# Fitting a nanobody to the strand edge of an anti-anti-sigma factor

The edge of a beta sheet poses a mixed chemical problem. Its backbone offers hydrogen bonds that require precise alignment, while the greasy and charged side chains around it each need a suitable partner. The target here, an anti-anti-sigma factor from Pseudomonas, presented such an edge, flanked by leucines and glutamates.

Target sequence: MIAAESQNGVTRMAVQGEMTIYTAAELAAAWRPWLANPQSWELDLTQVPEMDGAGLQLLLLAQRELSAAGVALSLLATSPAVEQVLELCRLNSHFQGQHRA

Starting nanobody sequence: EVQLLESGGGLVQPGGSLRLSCAASGFTFSSFAMSWVRQAPGKGPEWVSGINHNGGSTYYARSVEGRFTISRDNSKNTLYLQMNSLRAEDTAVYYCAKGLILGLGEGSAWPDHRGQGTLVTVSS

This is the structural model for those sequences.
Amino acid sequence: MIAAESQNGVTRMAVQGEMTIYTAAELAAAWRPWLANPQSWELDLTQVPEMDGAGLQLLLLAQRELSAAGVALSLLATSPAVEQVLELCRLNSHFQGQHRA
Amino acid sequence: EVQLLESGGGLVQPGGSLRLSCAASGFTFSSFAMSWVRQAPGKGPEWVSGINHNGGSTYYARSVEGRFTISRDNSKNTLYLQMNSLRAEDTAVYYCAKGLILGLGEGSAWPDHRGQGTLVTVSS
Repeated sequence: MIAAESQNGVTRMAVQGEMTIYTAAELAAAWRPWLANPQSWELDLTQVPEMDGAGLQLLLLAQRELSAAGVALSLLATSPAVEQVLELCRLNSHFQGQHRA
Repeated sequence: EVQLLESGGGLVQPGGSLRLSCAASGFTFSSFAMSWVRQAPGKGPEWVSGINHNGGSTYYARSVEGRFTISRDNSKNTLYLQMNSLRAEDTAVYYCAKGLILGLGEGSAWPDHRGQGTLVTVSS
């Protein structure tokens, strides 16, 4: 589930619970209002005990929508599960330079 | 109030080294991931490097991997960027920012919590 608020032009959002194929639709629905006319997001993912490829795809989708609106998505803090996924994708194309092809 | 103050920039010859520092205050530094972002003259922001809250995971843009090393000292509330083998294309204003900045947008996706920047000029 999420707890989100807007303050000083920034959306601060905490996700509590897994970010997996089993929760992806519910999380996407919860995120949708915050992606309409968005501000920059600051995500707290410390309470995400499990993440899989579906959870990662939701992050990437949100990032693409925020980037299209000219605002940023920042992960303020991450759980070990989230970090493991980011390290496996380290290679994290979204953290590495701009490769436009 | 989040405050970030970068320092350590300067003029350096190609192949040289610099170490940037970022002093953080106004938040519990040890609880947050951090990033370095740079802006070259006439270009949009470019994410350079990131580090998790305790320094256990580090992340680099491909353009700097192998040359730059991010680190942090949580007892001093300070983030560092060691830049080696500098090239002319590394010339930019370097900013530290709170969080891991996702996406390397060609837009103007500036992080909302960043410092004022420190200029690095790499020139013969």

All structures were computed, and every verdict on binding came from a prediction rather than a measurement. Residues are numbered sequentially along each chain, not by an antibody scheme.

In the starting model, the binder's A33 in CDR1 and its L100 and L102 in CDR3 made backbone hydrogen bonds to target L76, L75 and L73, respectively. CDR2 lay against the helix carrying target E83, L86 and E87. Each variant was built on, and compared with, the best design so far, called the reference.

## CDR3 and its neighbours along the strand

The predicted effect of L to M at position 100 and G to K at position 103 on binding was strongly negative. Binder L100 had bonded to the backbone of target L75, and G103 had grazed target Q63. The variant could not be placed reliably, so there were no new contacts to inspect. A more flexible side chain at 100 or the loss of glycine's backbone freedom may have unsettled the loop.

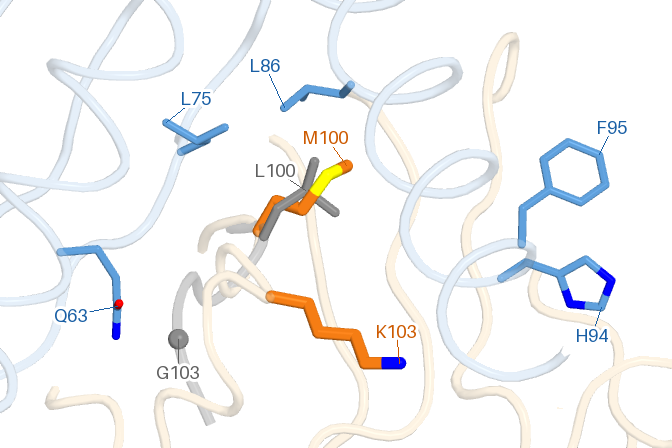
L to M at position 100 and G to K at position 103, with old side chains in gray, new ones in orange and target residues, including Q63, L75 and F95, in blue. The close-ups each come from a single predicted structure, whose polar contacts are dashed; the description keeps to bonds found in a majority of the models.

With A to G at position 33 and W to F at position 110 swapped in, the nanobody ended up a much weaker predicted binder. Its A33 had paired with the backbone of target L76, while W110 had only brushed target A72. No dependable pose emerged. Glycine can make the same backbone bond, but its flexibility may have made that geometry costlier to hold, and the smaller ring at 110 could also have mattered.

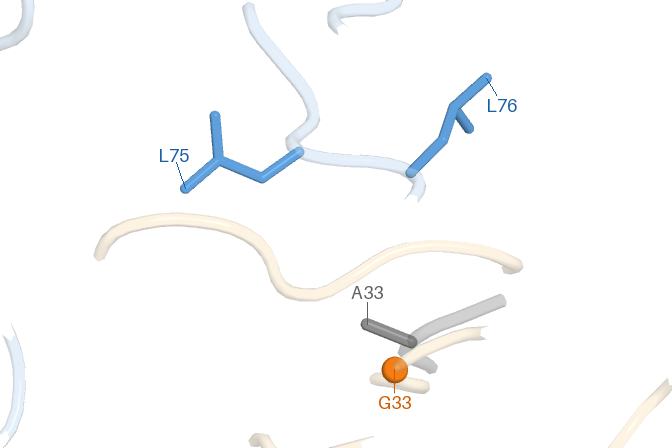
A to G at position 33, beside target L75 and L76.

Changing F to M at position 32 and L to F at position 104 left an about equally good binder in the prediction. Binder M32 rested against target L76 as the phenylalanine had, suggesting that this contact did not need a ring. Position 104 lost its faint touch on target Q63, and binder L102 gained contact with target L59. Neither mutation was kept.

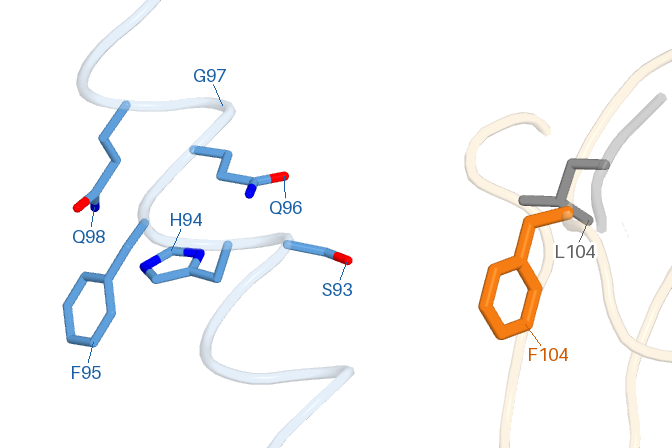
L to F at position 104, with the target stretch from S93 to Q98.

When L to V at position 100 and S to T at position 108 went in, the reference was predicted to be the far better binder. In the reference, L100 bonded to target L75 and S108 skimmed target G70, but the variant had no credible placement. Both new residues branch close to the backbone, which might have restricted the shape of CDR3.

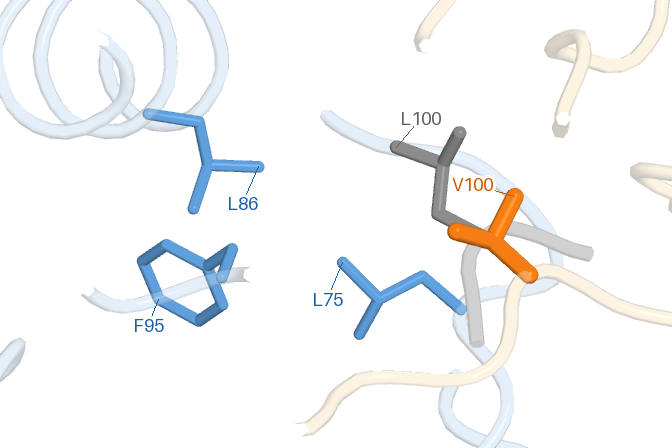
L to V at position 100, near target L75, L86 and F95.

For G to R at position 99 and A to V at position 109, the computed call was greatly weakened binding. Binder G99 had lain just within reach of target L75 and L76, and A109 had nestled against target V71 and A72. Both mutations added bulk where small residues approached the target. Crowding was plausible, though the model was too uncertain to show it.

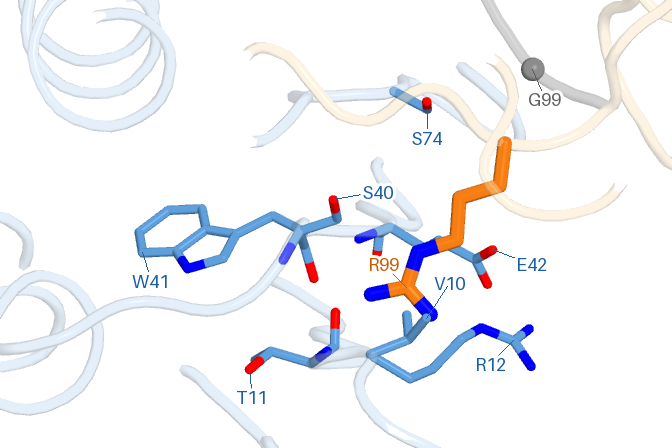
G to R at position 99, with the variant laid onto the reference pose near target V10, S40, E42 and S74.

The effect of L to K at position 100 and L to F at position 104 on predicted binding was sharply negative. Binder L100 had paired with target L75 and L104 had grazed target Q63, whereas the variant found no convincing pose. Burying a charge among target L75, L86 and F95 would be costly. F104 had been tolerated earlier, though with a different partner, so the lysine was only a suspect.

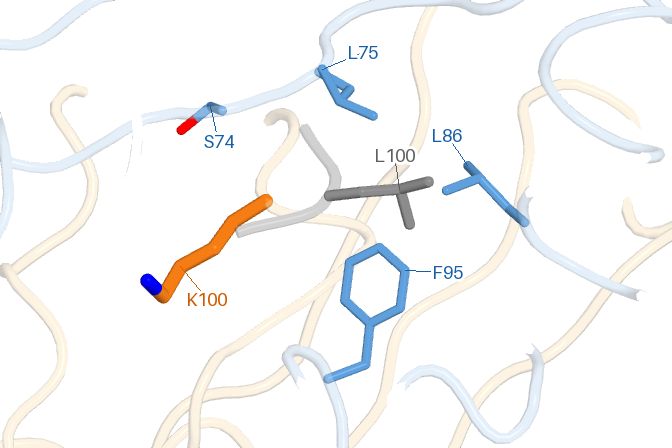
L to K at position 100, with the variant laid onto the reference pose near target L75, L86 and F95.

## CDR2, the helix and the adjoining strand

Swapping in S to T at position 57 and L to V at position 100 gave a far weaker modelled binder. Binder S57 had hydrogen-bonded to target E87, and L100 to the backbone of target L75. Threonine retained a hydroxyl, but no trustworthy pose showed whether it was used. Every replacement of L100 had now accompanied a large drop, hinting that leucine's shape mattered, although it was never changed alone.

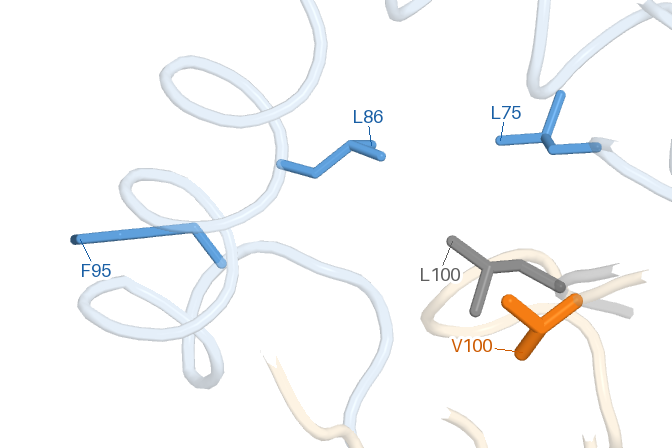
L to V at position 100, shown with target L75, L86 and F95.

Together, S to D at position 57, Y to N at position 59 and G to Q at position 103 left predicted binding much weaker. Binder S57 had bonded to target E87, Y59 had covered target L86 and F95, and G103 had brushed target Q63. The new arrangement was unresolved. Aspartate might have repelled the glutamate, and asparagine offered little of tyrosine's hydrophobic surface.

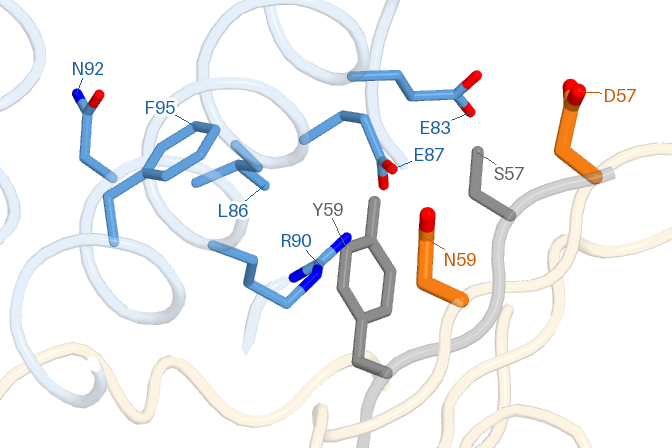
Y to N at position 59 and S to D at position 57, near target E83, L86, E87 and F95.

Once Y to L at position 59, L to I at position 102 and G to A at position 105 were made, the reference was the better predicted binder by a wide margin. Binder Y59 had lain on target L86 and F95, and L102 among target Q63, L73, L75 and F95, while G105 had no lasting contact. The variant did not dock reliably despite staying greasy, so hydrophobicity alone seemed insufficient.

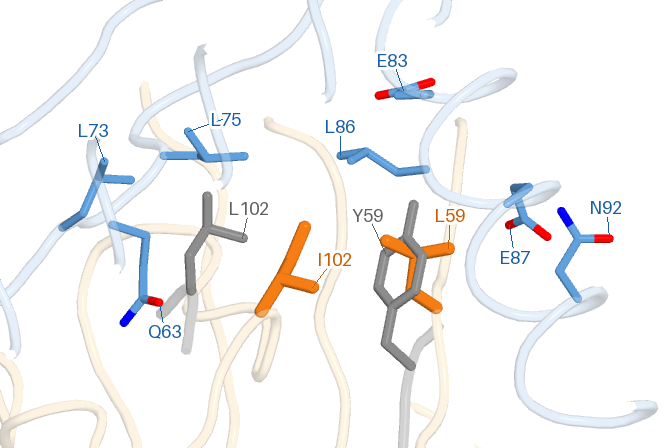
L to I at position 102 and Y to L at position 59, with target Q63, L73, L75 and L86.

For F to E at position 32 and I to Q at position 101, the verdict was weakened predicted binding. Binder F32 had leaned on target L76, and I101 had lightly touched target L73, S74 and F95. No clear pose remained. Both mutations put polar groups beside hydrophobic surface, where shedding their water may have gone unrewarded.

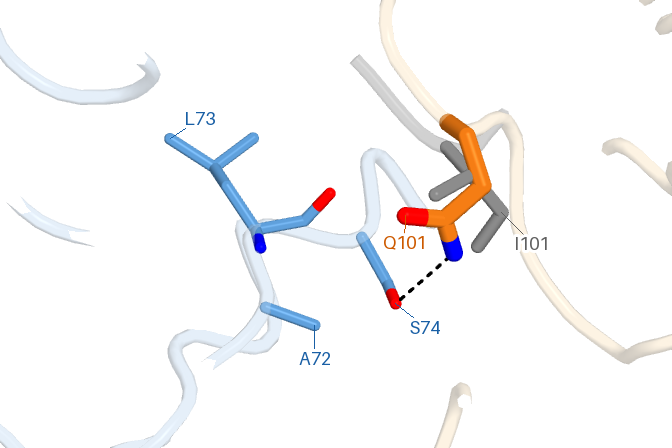
I to Q at position 101, beside target A72, L73 and S74.

The computed effect of H to K at position 53, Y to R at position 59 and L to F at position 102 on binding was heavily negative. Binder H53 had only skimmed target E83, but Y59 and L102 had both pressed against the patch around target F95. The variant's position was uncertain. A charge at 59 or a rigid ring at 102 could have suited that patch poorly.

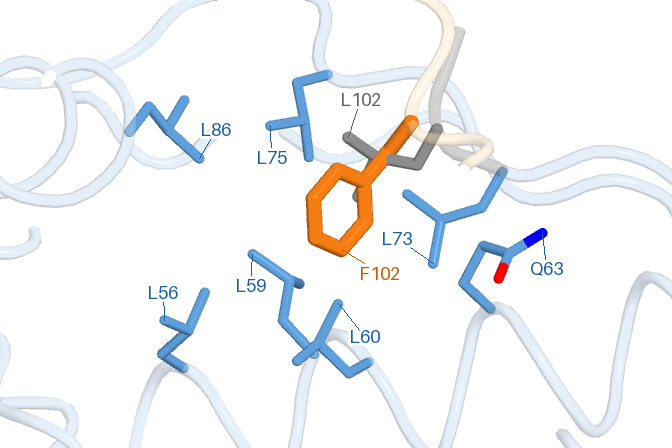
L to F at position 102, among target L59, Q63, L73 and L75.

## CDR1 and the flanks of CDR3

With A to I at position 33 and D to K at position 112 swapped in, the nanobody ended up a stronger predicted binder. Its I33 kept the backbone bond to target L76 and added packing against L76 and A77, as a larger hydrophobic side chain can. Binder K112 stayed on target V10 but lacked aspartate's hydrogen bond to target S40. Elsewhere, binder L100 and L102 gained packing on target L75 and L59, respectively, while binder Y59 left target L86. The mutations' contributions could not be separated, and both passed into the new reference.

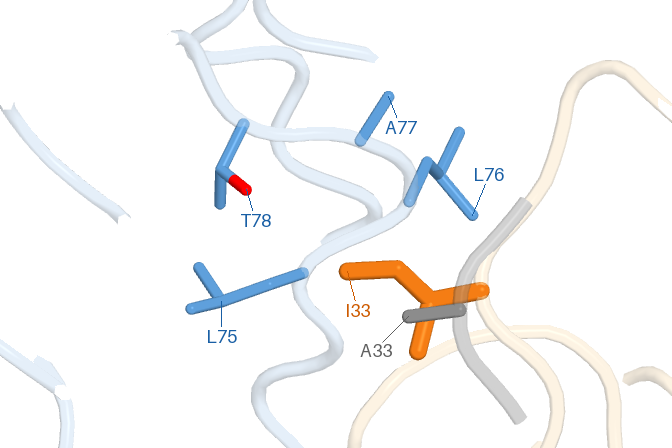
A to I at position 33, beside target L75, L76, A77 and T78.

Changing F to L at position 32, I to K at position 33 and A to E at position 109 left the binder stronger in the prediction. Binder L32 still met target L76. K33 retained its backbone bond, lay along target L75 through T78 and formed a salt bridge with target E83. Lysine plausibly suited this spot because its hydrocarbon stem could cover the loop while its charged tip reached the acid.

Binder E109 merely grazed target V71, where alanine had packed while bonding to the backbone of target G70. The pose shifted, adding backbone hydrogen bonds from binder K98 to target S74 and from binder G103 to target L73. All three mutations were carried forward, though each need not have helped.

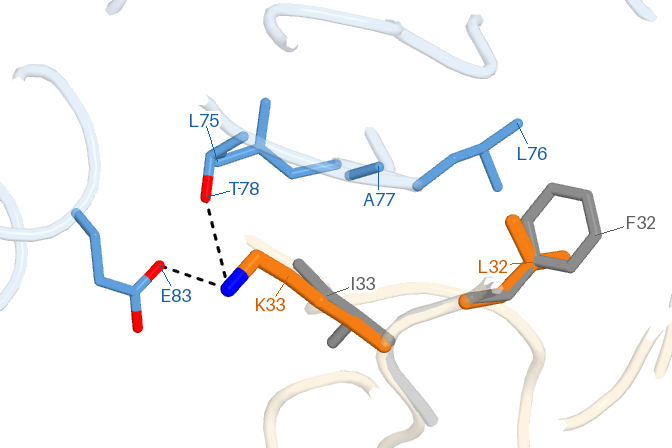
I to K at position 33 and F to L at position 32, with target L75 through T78 and E83.

When L to I at position 32, K to H at position 33 and K to A at position 112 went in, the reference was roughly matched in predicted binding. Binder I32 remained on target L76. H33 kept the backbone bond and the packing on target L76 and A77, and hydrogen-bonded to target T78, but the salt bridge was gone. Binder A112 still touched target V10, without lysine's bond to the backbone of target N8.

In the shifted pose, binder E109 settled against target G70 and V71, and binder K98 lost its bond to target S74. The salt bridge thus appeared dispensable in this combination. The reference stayed as it was.

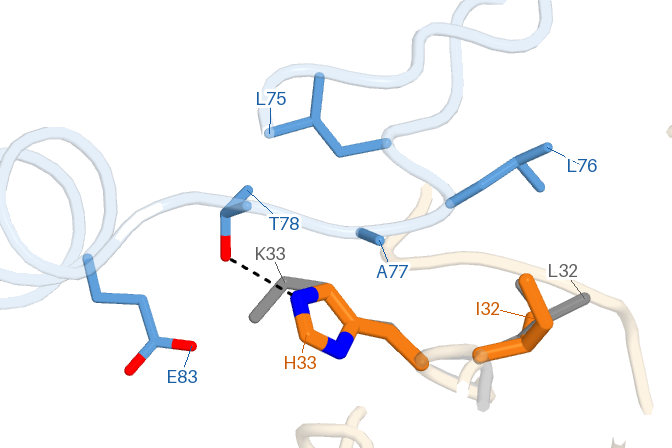
K to H at position 33 and L to I at position 32, near target L76, A77, T78 and E83.

For E to H at position 106 and E to A at position 109, the computed call was improved binding. Binder position 106 stayed peripheral, going from brushing target S67 and G70 to brushing S67 alone. A109 tucked against target G70, V71 and A72, where glutamate had made only glancing contact. The pose moved, and binder K98 gave up its backbone bond to target S74. Closer packing or reduced negative charge might have helped, and both mutations entered the reference.

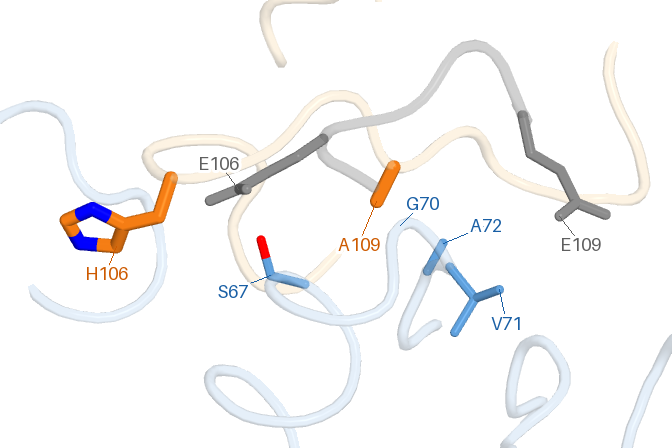
E to A at position 109 and E to H at position 106, with the old binder laid onto the new pose near target S67, G70, V71 and A72.

The predicted effect of K to R at position 33 and S to V at position 108 on binding was strongly negative. Binder R33 reproduced lysine's contacts, salt bridge included, and position 108 traded a light touch on target G70 for one on S67. These local contacts did not explain the drop. The pose shifted, however: binder L102 lost its backbone bond to target L73 and its packing on L75, and binder W47 parted from target Q96. Either mutation might have disturbed the wider fit, and neither was kept.

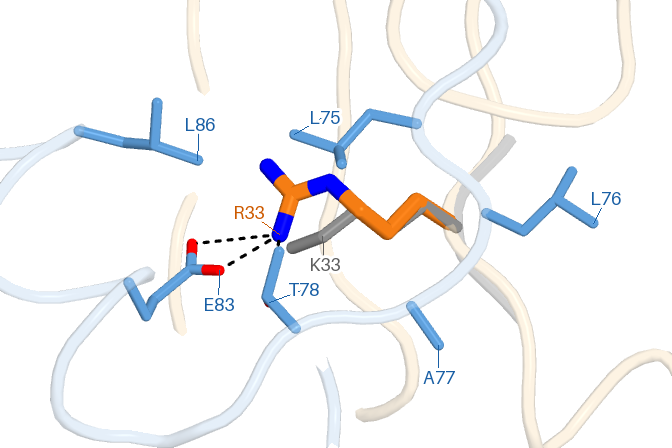
K to R at position 33, with target L75 through T78, E83 and L86.

Introducing K to H at position 98 and A to S at position 109 left a weaker predicted binder. In the reference, K98 formed a salt bridge with target E42 and rested on target L76. The shorter, mostly neutral histidine only grazed target S74 and L76. Binder S109 kept just a trace of contact with target G70, where alanine had covered G70 through A72, and the pose shifted. Either loss could have contributed, and the reference stood.

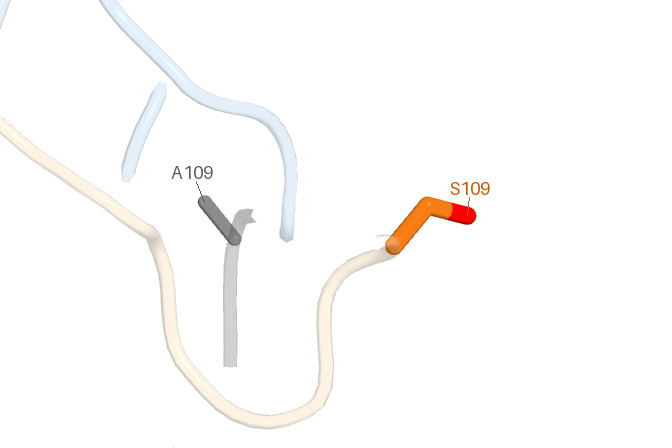
A to S at position 109, with the old binder laid onto the new pose.

## The interface as a whole

The best design differed from the start by F to L at position 32, A to K at position 33, E to H at position 106 and D to K at position 112. It was predicted to bind far better than the start, with moderate confidence in its modelled interface.

Final sequence: EVQLLESGGGLVQPGGSLRLSCAASGFTFSSLKMSWVRQAPGKGPEWVSGINHNGGSTYYARSVEGRFTISRDNSKNTLYLQMNSLRAEDTAVYYCAKGLILGLGHGSAWPKHRGQGTLVTVSS

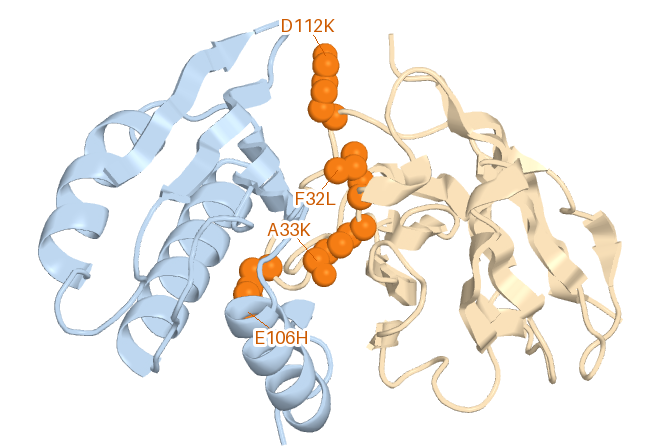
The final complex, with the target in pale blue, the binder in pale orange and side chains that differ from the start as orange spheres.

The predictions favored a binder that paired its backbone at positions 33, 100 and 102 with target L76, L75 and L73. Leucines at 100 and 102 covered the adjoining hydrophobic surface, and several nonpolar side chains at 32 could meet target L76. At 33, the favored designs combined packing with a polar contact, through lysine or, in one comparable variant, histidine.

Around that core, the best model met the target's acids with hydrogen-bond donors and positive charge: binder K33, S57 and Y59 at target E83, S57 also at E87, and binder K98 and H113 at target E42. The ring of binder Y59 lay along the target helix, a small alanine at 109 fitted against target G70 through A72, and binder K112 rested on target V10.

The predictions argued against replacing binder L100, L102 or Y59, even with similar residues, and against enlarging the binder's glycines at 99 and 103. Variants with glycine or arginine at 33, an acid at 32 or 57, or histidine at 98 also fared poorly. Because every mutation came with at least one other, these preferences were inferences from combinations.